# Side-chain swaps in a minibinder against a DUF4926 protein

The target is a DUF4926 domain-containing protein from Prochlorothrix hollandica, and the sequence used here may represent a single domain of it.

Target sequence: MTYTTTLATTLQLFDLVVLNQDFPIDHLRRGEIGTVVEVFDQNSDRPAYEVEFIDDEGQPLALVTLTLDQLLPLTPTQYHRIQRIIQDLKALYAELDHTYPGNPTMVGIKTLERIETNPSLKQRITKAGKEAGLAAIEAALDHPAVTITMAGIKGFVEG

The binding site spans several β-strands and their neighboring loops. Its hydrophobic side chains, Val37, Phe40, Ala48 and Leu63, lie among the acidic Glu38, Asp41, Glu50 and Glu52, with the basic Arg46 on a loop. The binder, 63 residues long, meets this surface with two helices.

Starting binder: MSEEELRDLLRRFAEDYERISERFAELVKEASKESPKKVLEVIRRNAIRFRHLFEFYLERAKE

Backbone model:
């Protein structure tokens, strides 16, 4: 079996993608997940993708024309795994905010301890990070402890 | 850009425009089964897509 690191990997209509850089004018961050809603110049060597990003309420956040080098594709399985990890980490933040009110440093440290003592969660985070990167998880965690948490996670995923 | 390269680019634009227009017509038809408000939303979203399509090909023509 040969890995063809394809020089021309292309995206298709309705593919899920992760933004790999910031677009501040559009209020988009690296890690935002979007959907391909149109493809321009599909049969050329430089197609472009119309990508729709929506907010947590399902309302349009942005519609942007992007190229493949600005995007990371996600399979539905990878997407669901990422969403479950986000849910688990948000639940830890909510619990630890109660225990350490106003102390995001401790919330971050204790979140990492909880990951270390939960091999299933640690393994799922590691797998997601190796398959699809950590940007979508980082972008979805709107919490002051994110920087500390993600530094620790990157340490055990990326080496 | 040579004139021949520009003609090929514009042929590809016409192909994209036709495909996107056919999809837009389908979306309008489906939305009309739901409500007139849904049709207006489809029109608003697709107006942006068409503008992006036109801008994309105009920029490529400058190359």
């Amino acid at each position: 079996m040969t890995y063809t690191t394809t020089l021309a990997t292309t995206l298709q209509l309705f593919d899920l993608v992760v933004l790999n850089q910031d677009f501040p004018i559009d209020h988009l961050r690296r890690g935002e997940i979007g959907t391909v809603v149109e493809v321009f110049d599909q049969n050329s060597d430089r197609p472009a993708y119309e990508v729709e990003f929506i907010d947590d309420e399902g309302q349009p956040l942005a519609l942007v024309t992007l190229t493949l080098d600005q995007l990371l594709p996600l399979t539905p399985t990878q997407y669901h795994r990422i969403q479950r990890i986000i849910q688990d980490l948000k639940a830890l933040y909510a619990e630890l905010d109660h225990t350490y009110p106003g102390n995001p440093t401790m919330v971050g440290i204790k979140t990492l301890e909880r990951i270390e003592t939960n091999p299933s969660l640690k393994q799922r985070i590691t797998k997601a990070g190796k398959e699809a990167g950590l940007a979508a998880i980082e972008a979805a965690l709107d919490h002051p402890a994110v920087t500390i948490t993600m530094a620790g996670i990157k340490g055990f995923v990326e080496g | 850009m040579s004139e021949e390269e520009l003609r090929d680019l514009l042929r590809r634009f016409a192909e994209d425009y036709e495909r996107i227009s056919e999809r837009f017509a389908e979306l309008v038809k489906e939305a009309s089964k739901e409500s007139p408000k849904k049709v207006l939303e489809v029109i608003r979203r697709n107006a942006i897509r068409f503008r992006h399509l036109f801008e994309f090909y105009l920029e490529r023509a400058k190359e």

All structures and outcomes below are predictions from a structural model, plausible but untested by experiment. Each trial makes one swap in the best design so far, called the incumbent, and is judged against it.

## Trial 1: Lys38Glu

The binder's Lys38, on helix 2, has no steady contact with the target. If it becomes glutamate, the complex is predicted to form about as readily as before. The new side chain finds no partner either, which probably explains why reversing the charge matters little here. The starting design remains the incumbent.

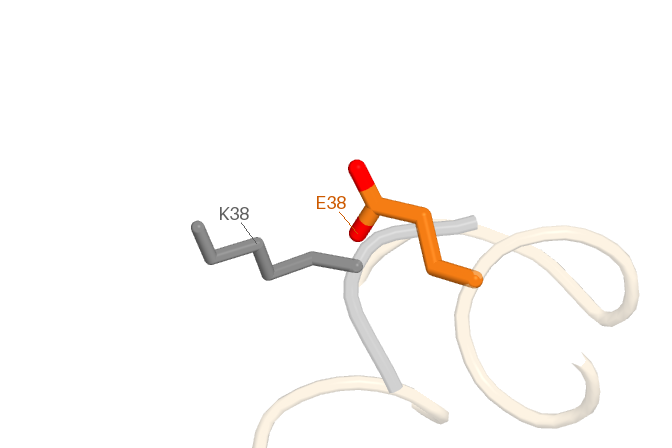
Lys38Glu, in the close-up colours of gray for the old side chain, orange for the new and blue for target residues, none of which is near enough to appear here. Only one of the repeated predictions is pictured each time, with dashes for its possible hydrogen bonds; only those that persist from model to model count as bonds in the text.

## Trial 2: Ile48Val

Ile48, on the binder's helix 2, rests against the target's Leu63. Shortening it to valine leaves predicted binding essentially as it was. Valine still reaches Leu63, so the smaller branched hydrophobe seems sufficient for this contact. The incumbent keeps its isoleucine.

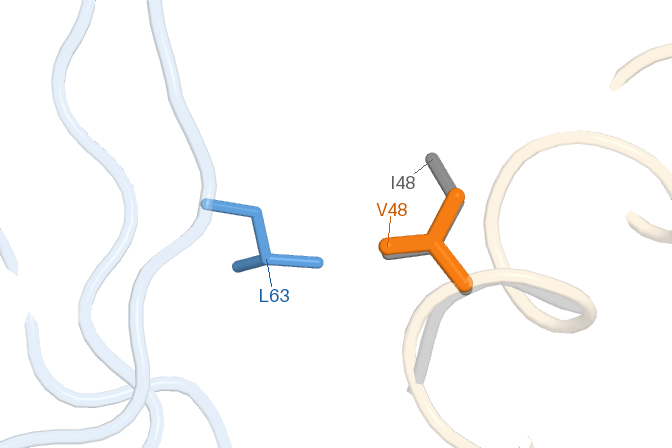
Ile48Val with the target's Leu63.

## Trial 3: Arg60Asp

Arg60, on the binder's helix 2, forms a salt bridge with the target's Asp41. It also lies against the target's Arg46, despite their like charges, and hydrogen-bonds to that residue's backbone. With aspartate in its place, predicted binding worsens sharply.

Asp60 makes no lasting contact. It is too short to stand in for arginine, cannot donate the hydrogen bond, and probably repels Asp41. The swap is discarded.

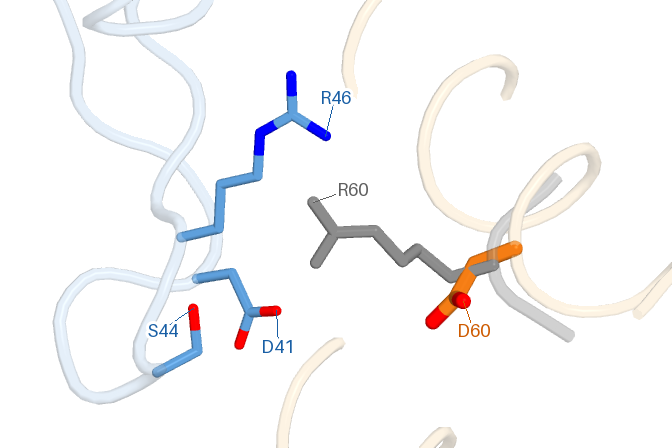
Arg60Asp with the target's Asp41, Ser44 and Arg46.

## Trial 4: His52Leu

The binder's His52, in the middle of helix 2, touches the target's Phe40, Glu50 and Leu63 and makes a hydrogen bond to Glu50. Grafting leucine onto the incumbent here greatly loosens its predicted grip.

The model no longer places the binder with confidence, so the new contacts are unknown. Histidine plausibly suits this spot because its ring can lie against hydrophobic neighbors while bonding to a carboxylate, and leucine can do only the former. His52 stays.

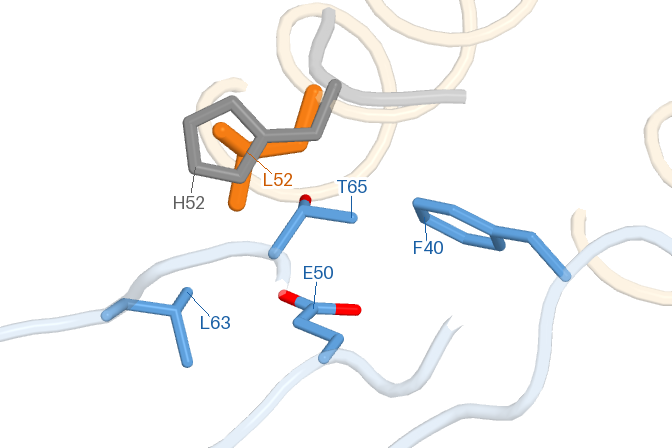
His52Leu with the target's Phe40, Glu50, Leu63 and Thr65.

## Trial 5: Arg12Tyr

Arg12, on the binder's helix 1, lies against the target's Asp41 and forms a second salt bridge to it. The tyrosine variant is predicted to have much lower affinity, and no reliable arrangement of the complex emerges. Tyrosine can donate a hydrogen bond, but it lacks the positive charge and flexibility that probably make arginine a good partner for Asp41. The incumbent stands.

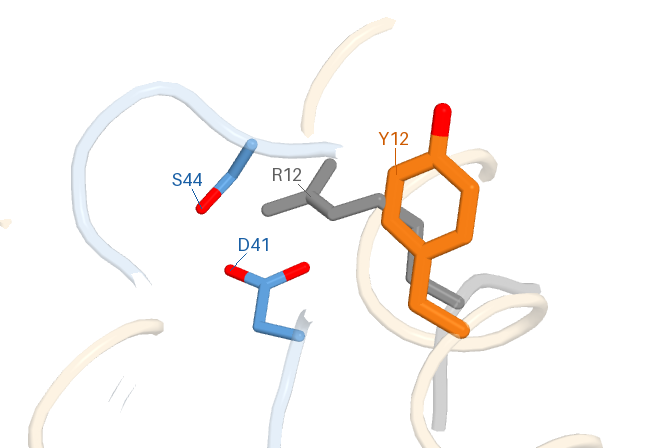
Arg12Tyr with the target's Asp41 and Ser44.

## Trial 6: Arg60Ser

This swap puts a small, neutral side chain where the binder's Arg60 links the target's Asp41 and Arg46. With serine there, the complex is expected to form less readily.

Ser60 does not engage the target, and the binder's Glu63 loses its salt bridge to the target's Arg46. A new hydrogen bond from the binder's His52 to the target's Thr65 does not make up the difference. The penalty is milder than with aspartate, suggesting that losing arginine carries one cost and adding a negative charge carries another. Arg60 is retained.

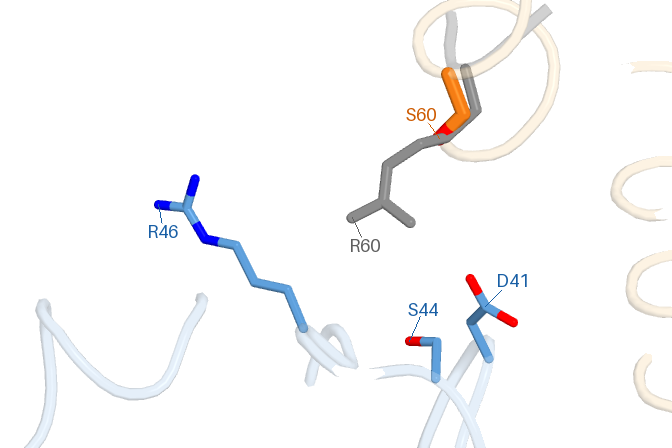
Arg60Ser with the target's Asp41, Ser44 and Arg46.

## Trial 7: Arg19Lys

Arg19, on the binder's helix 1, forms a salt bridge with the target's Glu38 and a hydrogen bond to the backbone of Val39. Changing it to lysine reduces predicted binding by a large margin.

Lysine keeps both interactions, so the local contacts do not explain the result. Elsewhere, the binder's Arg12, Ile20 and Ile48 lose their packing against the target's Asp41, Glu38 and Leu63, respectively. The binder's Arg49 gains contact with the target's Leu63 and a salt bridge to Glu50. The binder may have settled into a poorer position overall, and the swap is dropped.

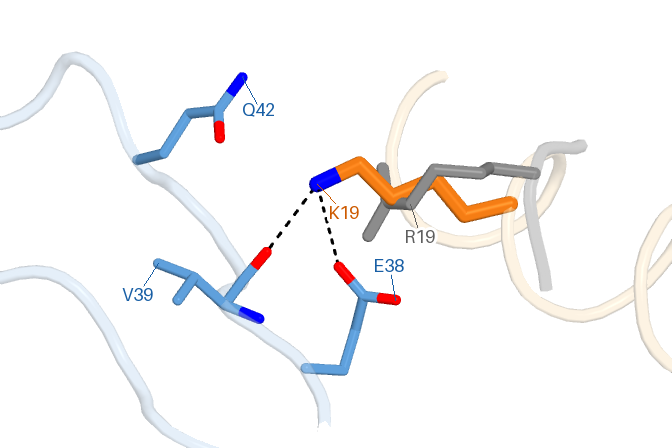
Arg19Lys with the target's Glu38, Val39 and Gln42, the old binder laid onto the new pose.

## Trial 8: Leu53Phe

The binder's Leu53, on helix 2, sits against the target's Phe40. When it is enlarged to phenylalanine, predicted binding worsens.

The new ring still touches Phe40, but the binder's His52 no longer does, and its Ile48 and Arg49 lose the target's Leu63 and Val37. Instead, Arg49 pairs with the target's Glu50 and the binder's Arg45 meets the target's Pro60. The extra bulk probably displaces helix 2 from a surface that leucine already fits. Leu53 remains.

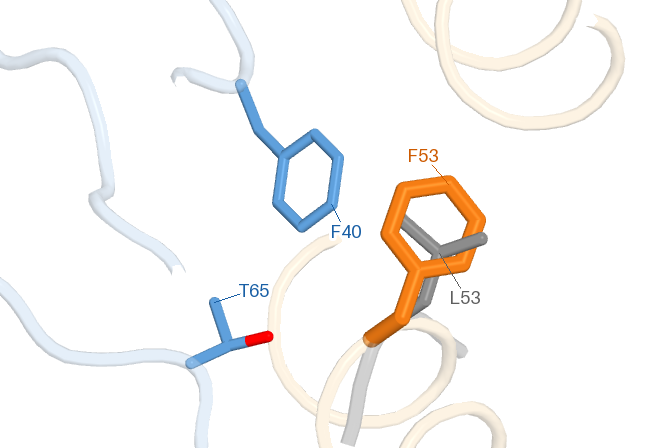
Leu53Phe with the target's Phe40 and Thr65, the old binder laid onto the new pose.

## Trial 9: Arg19Glu

Here the charge is reversed at the binder's Arg19, the partner of the target's Glu38 and Val39 backbone. Glutamate loosens the incumbent's predicted grip.

Glu19 holds no steady contact, and the binder's Arg49 takes up a salt bridge with the target's Glu38. Repulsion from Glu38 may contribute, but charge cannot be the whole explanation, because positively charged lysine fares even worse. The incumbent is unchanged.

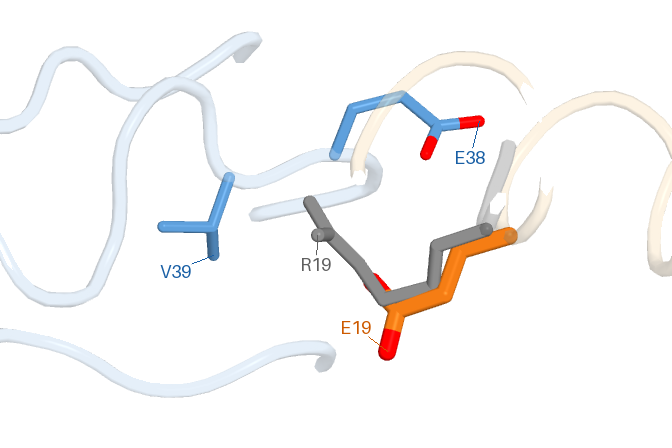
Arg19Glu with the target's Glu38 and Val39.

## Trial 10: Glu41Phe

The binder's Glu41, on helix 2, has no consistent partner on the target. Replacing it with phenylalanine is predicted to be roughly neutral for affinity. The ring also stays clear of the target, so it presumably has no interface surface to bury. The swap is not carried forward.

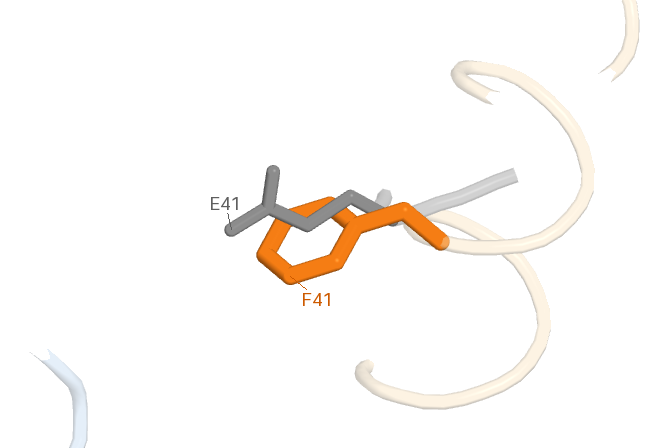
Glu41Phe, with no target residue close enough to be drawn.

## Trial 11: Arg60Glu

Glutamate, one carbon longer than aspartate, now replaces the binder's Arg60 beside the target's Asp41 and Arg46. The complex is predicted to form far less readily, and the model cannot settle on a bound position.

An acid might seem a natural partner for Arg46, yet both acids do badly. The likely reason is that each gives up arginine's bonds and brings negative charge toward Asp41. The incumbent keeps Arg60.

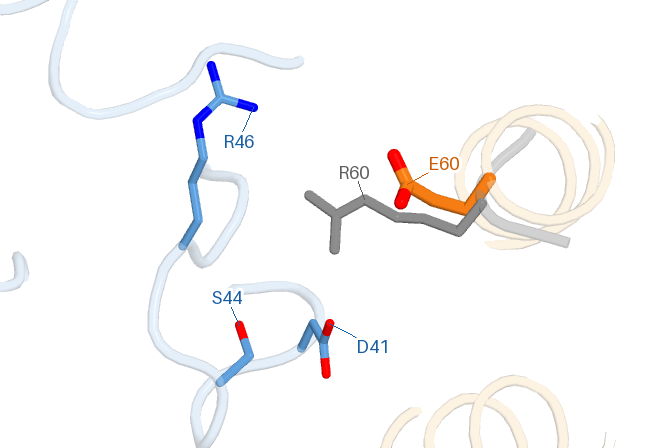
Arg60Glu with the target's Asp41, Ser44 and Arg46.

## Trial 12: Asp16Pro

The binder's Asp16, within helix 1, touches the target's Phe40 and hydrogen-bonds to the backbone of Asp41, although this brings two negative charges close together. Substituting proline cuts predicted binding severely.

Pro16 still meets Phe40, but the hydrogen bond is gone. On helix 2, Ile48 loses the target's Leu63, while Arg49 moves from the target's Val37 to Leu63. Proline also lacks the backbone NH that a helix needs, so distortion and the lost bond may both outweigh any relief of repulsion. Asp16 stays.

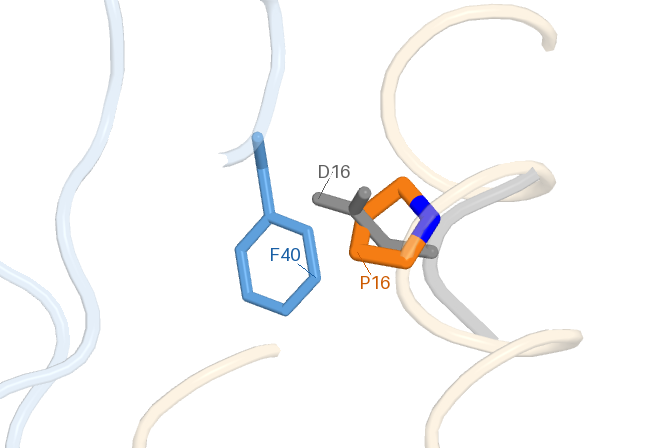
Asp16Pro with the target's Phe40, the old binder laid onto the new pose.

## Trial 13: Arg45Gln

Arg45, on the binder's helix 2, forms a salt bridge with the target's Glu52. With glutamine at this position, predicted binding improves.

Gln45 only grazes the target's Glu52, Pro60 and Leu63, so its contacts offer no clear explanation. An exposed salt bridge often contributes little, because both charges are already well solvated, and a shorter neutral side chain may be easier to accommodate here. This variant becomes the incumbent.

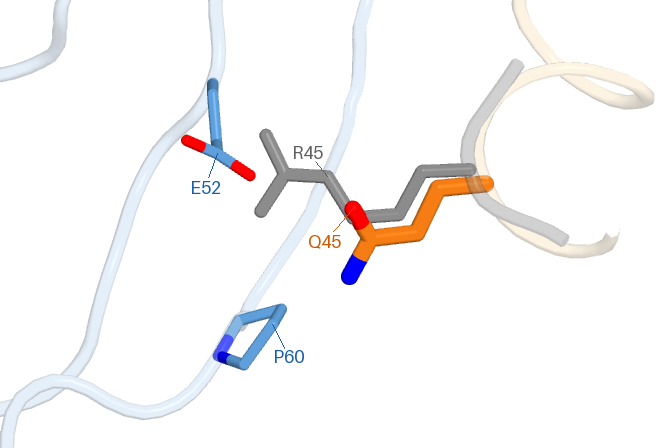
Arg45Gln with the target's Glu52 and Pro60.

## Trial 14: Arg60Gln

In the new incumbent, the binder's Arg60 still joins the target's Asp41 and Arg46. Introducing glutamine here weakens the predicted grip.

Gln60 merely brushes Asp41, and, as with serine, the salt bridge between the binder's Glu63 and the target's Arg46 disappears. Both neutral replacements cost less than the acids, but neither matches arginine, which suggests that its reach and its charge both matter. The swap is set aside.

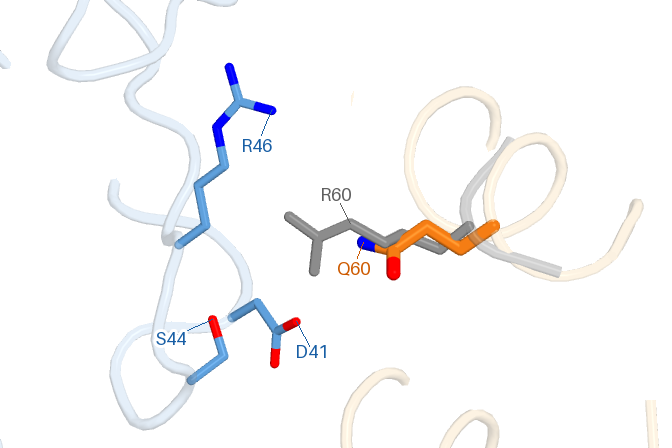
Arg60Gln with the target's Asp41, Ser44 and Arg46.

## Trial 15: Phe56Lys

The binder's Phe56, on helix 2, nestles against the target's Phe40, Asp41 and Ala48. The lysine variant is predicted to lose a great deal of affinity, and its placement on the target becomes uncertain. Although lysine could in principle pair with Asp41, it probably cannot replace a broad ring against Phe40 and Ala48, and burying its charge there would be costly. Phe56 is kept.

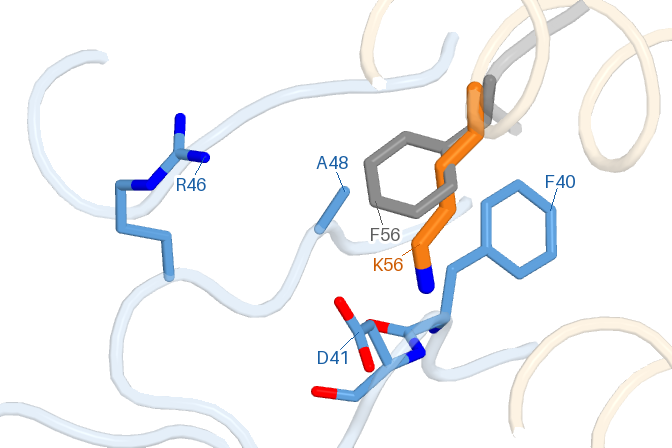
Phe56Lys with the target's Phe40, Asp41, Arg46 and Ala48, the variant laid onto the earlier design's pose.

## Trial 16: Arg19Gly

In the incumbent, which carries Gln45, the binder's Arg19 only skims the target's Val39 and Gln42 and no longer has a steady salt bridge to Glu38. If it becomes glycine, the complex is predicted to form more readily.

Gly19 itself makes no steady contact. The binder's Gln45 now rests on the target's Pro60, while its Ile20 loses the target's Phe40. In this variant, the target's Glu38 is paired with the binder's Arg23 and Arg49.

Glycine usually destabilizes a helix, but removing a long, little-used side chain may let the binder seat better. Lysine and glutamate, both fairly long, were tried while Arg19 was still well engaged, so the comparison does not show that glycine would help in the starting design. This variant becomes the incumbent.

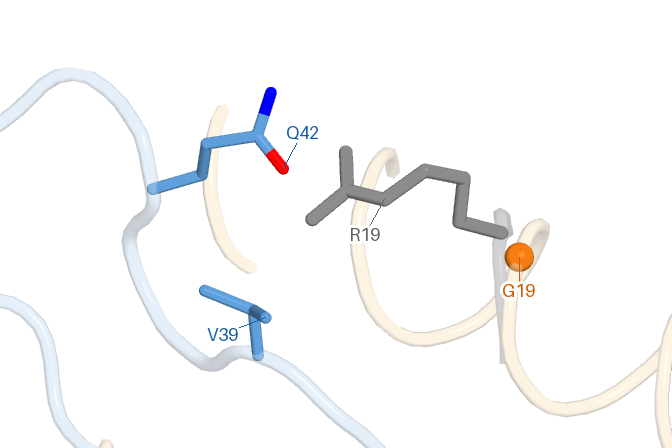
Arg19Gly with the target's Val39 and Gln42.

## Trial 17: Lys38Glu

The binder's Lys38, still without a steady target contact on helix 2, is again changed to glutamate, now alongside Gly19 and Gln45. This time the swap reduces predicted binding.

The glutamate also stays out of contact, and the only change at the interface is that the binder's Ile20 regains the target's Phe40, which does not account for the loss. Comparison with trial 1 shows that a swap's predicted effect can depend on the rest of the sequence. The incumbent holds.

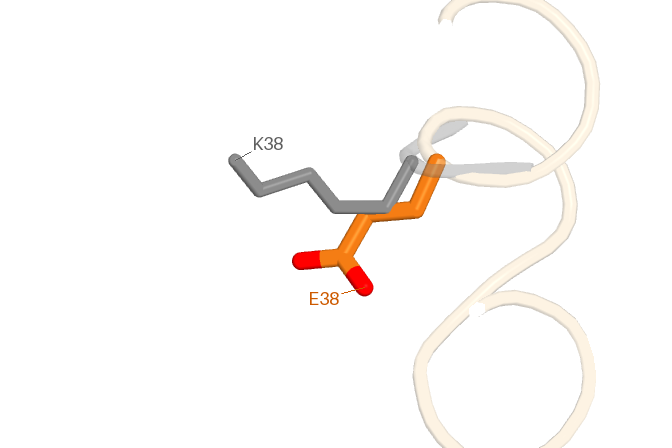
Lys38Glu, with no target residue near enough to be drawn.

## The resulting design

The best design overall carries Arg19Gly + Arg45Gln. It is predicted to bind better than the starting design, and its interface is modelled with confidence.

Final binder: MSEEELRDLLRRFAEDYEGISERFAELVKEASKESPKKVLEVIRQNAIRFRHLFEFYLERAKE

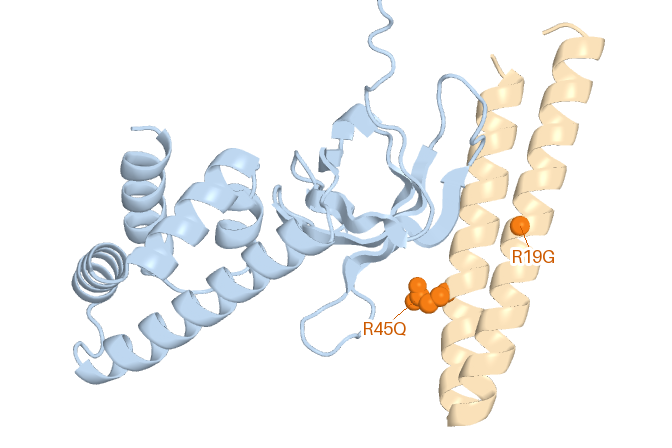
The whole final complex, with the target in pale blue, the binder in pale orange and the positions changed by Arg19Gly + Arg45Gln as orange spheres.

## What this target wants from a binder

The predictions favor close-fitting cover for the target's Phe40 and its neighbors. On the binder, this means an aromatic ring at position 56, leucine in preference to the bulkier phenylalanine at 53, and histidine at 52, where it can also hydrogen-bond to the target's Glu50. Either isoleucine or valine at 48 serves against the target's Leu63.

Around the target's Asp41, the predictions favor arginines at binder positions 12 and 60, with Asp16 bonding to the target backbone. Arg60 also appears to support the salt bridge from the binder's Glu63 to the target's Arg46. The binder's Arg23 and Arg49 pair with the target's Glu38, though neither was varied.

Not every salt bridge is needed. Neutral glutamine is favored at binder position 45 and, once it is present, glycine at 19. The swaps to avoid are any that remove Arg60, especially for an acid, along with tyrosine at 12, proline at 16, lysine or glutamate at 19, leucine at 52 and lysine at 56. Swaps at the non-contacting positions 38 and 41 bring no predicted gain, and in the final design lysine is preferred over glutamate at 38.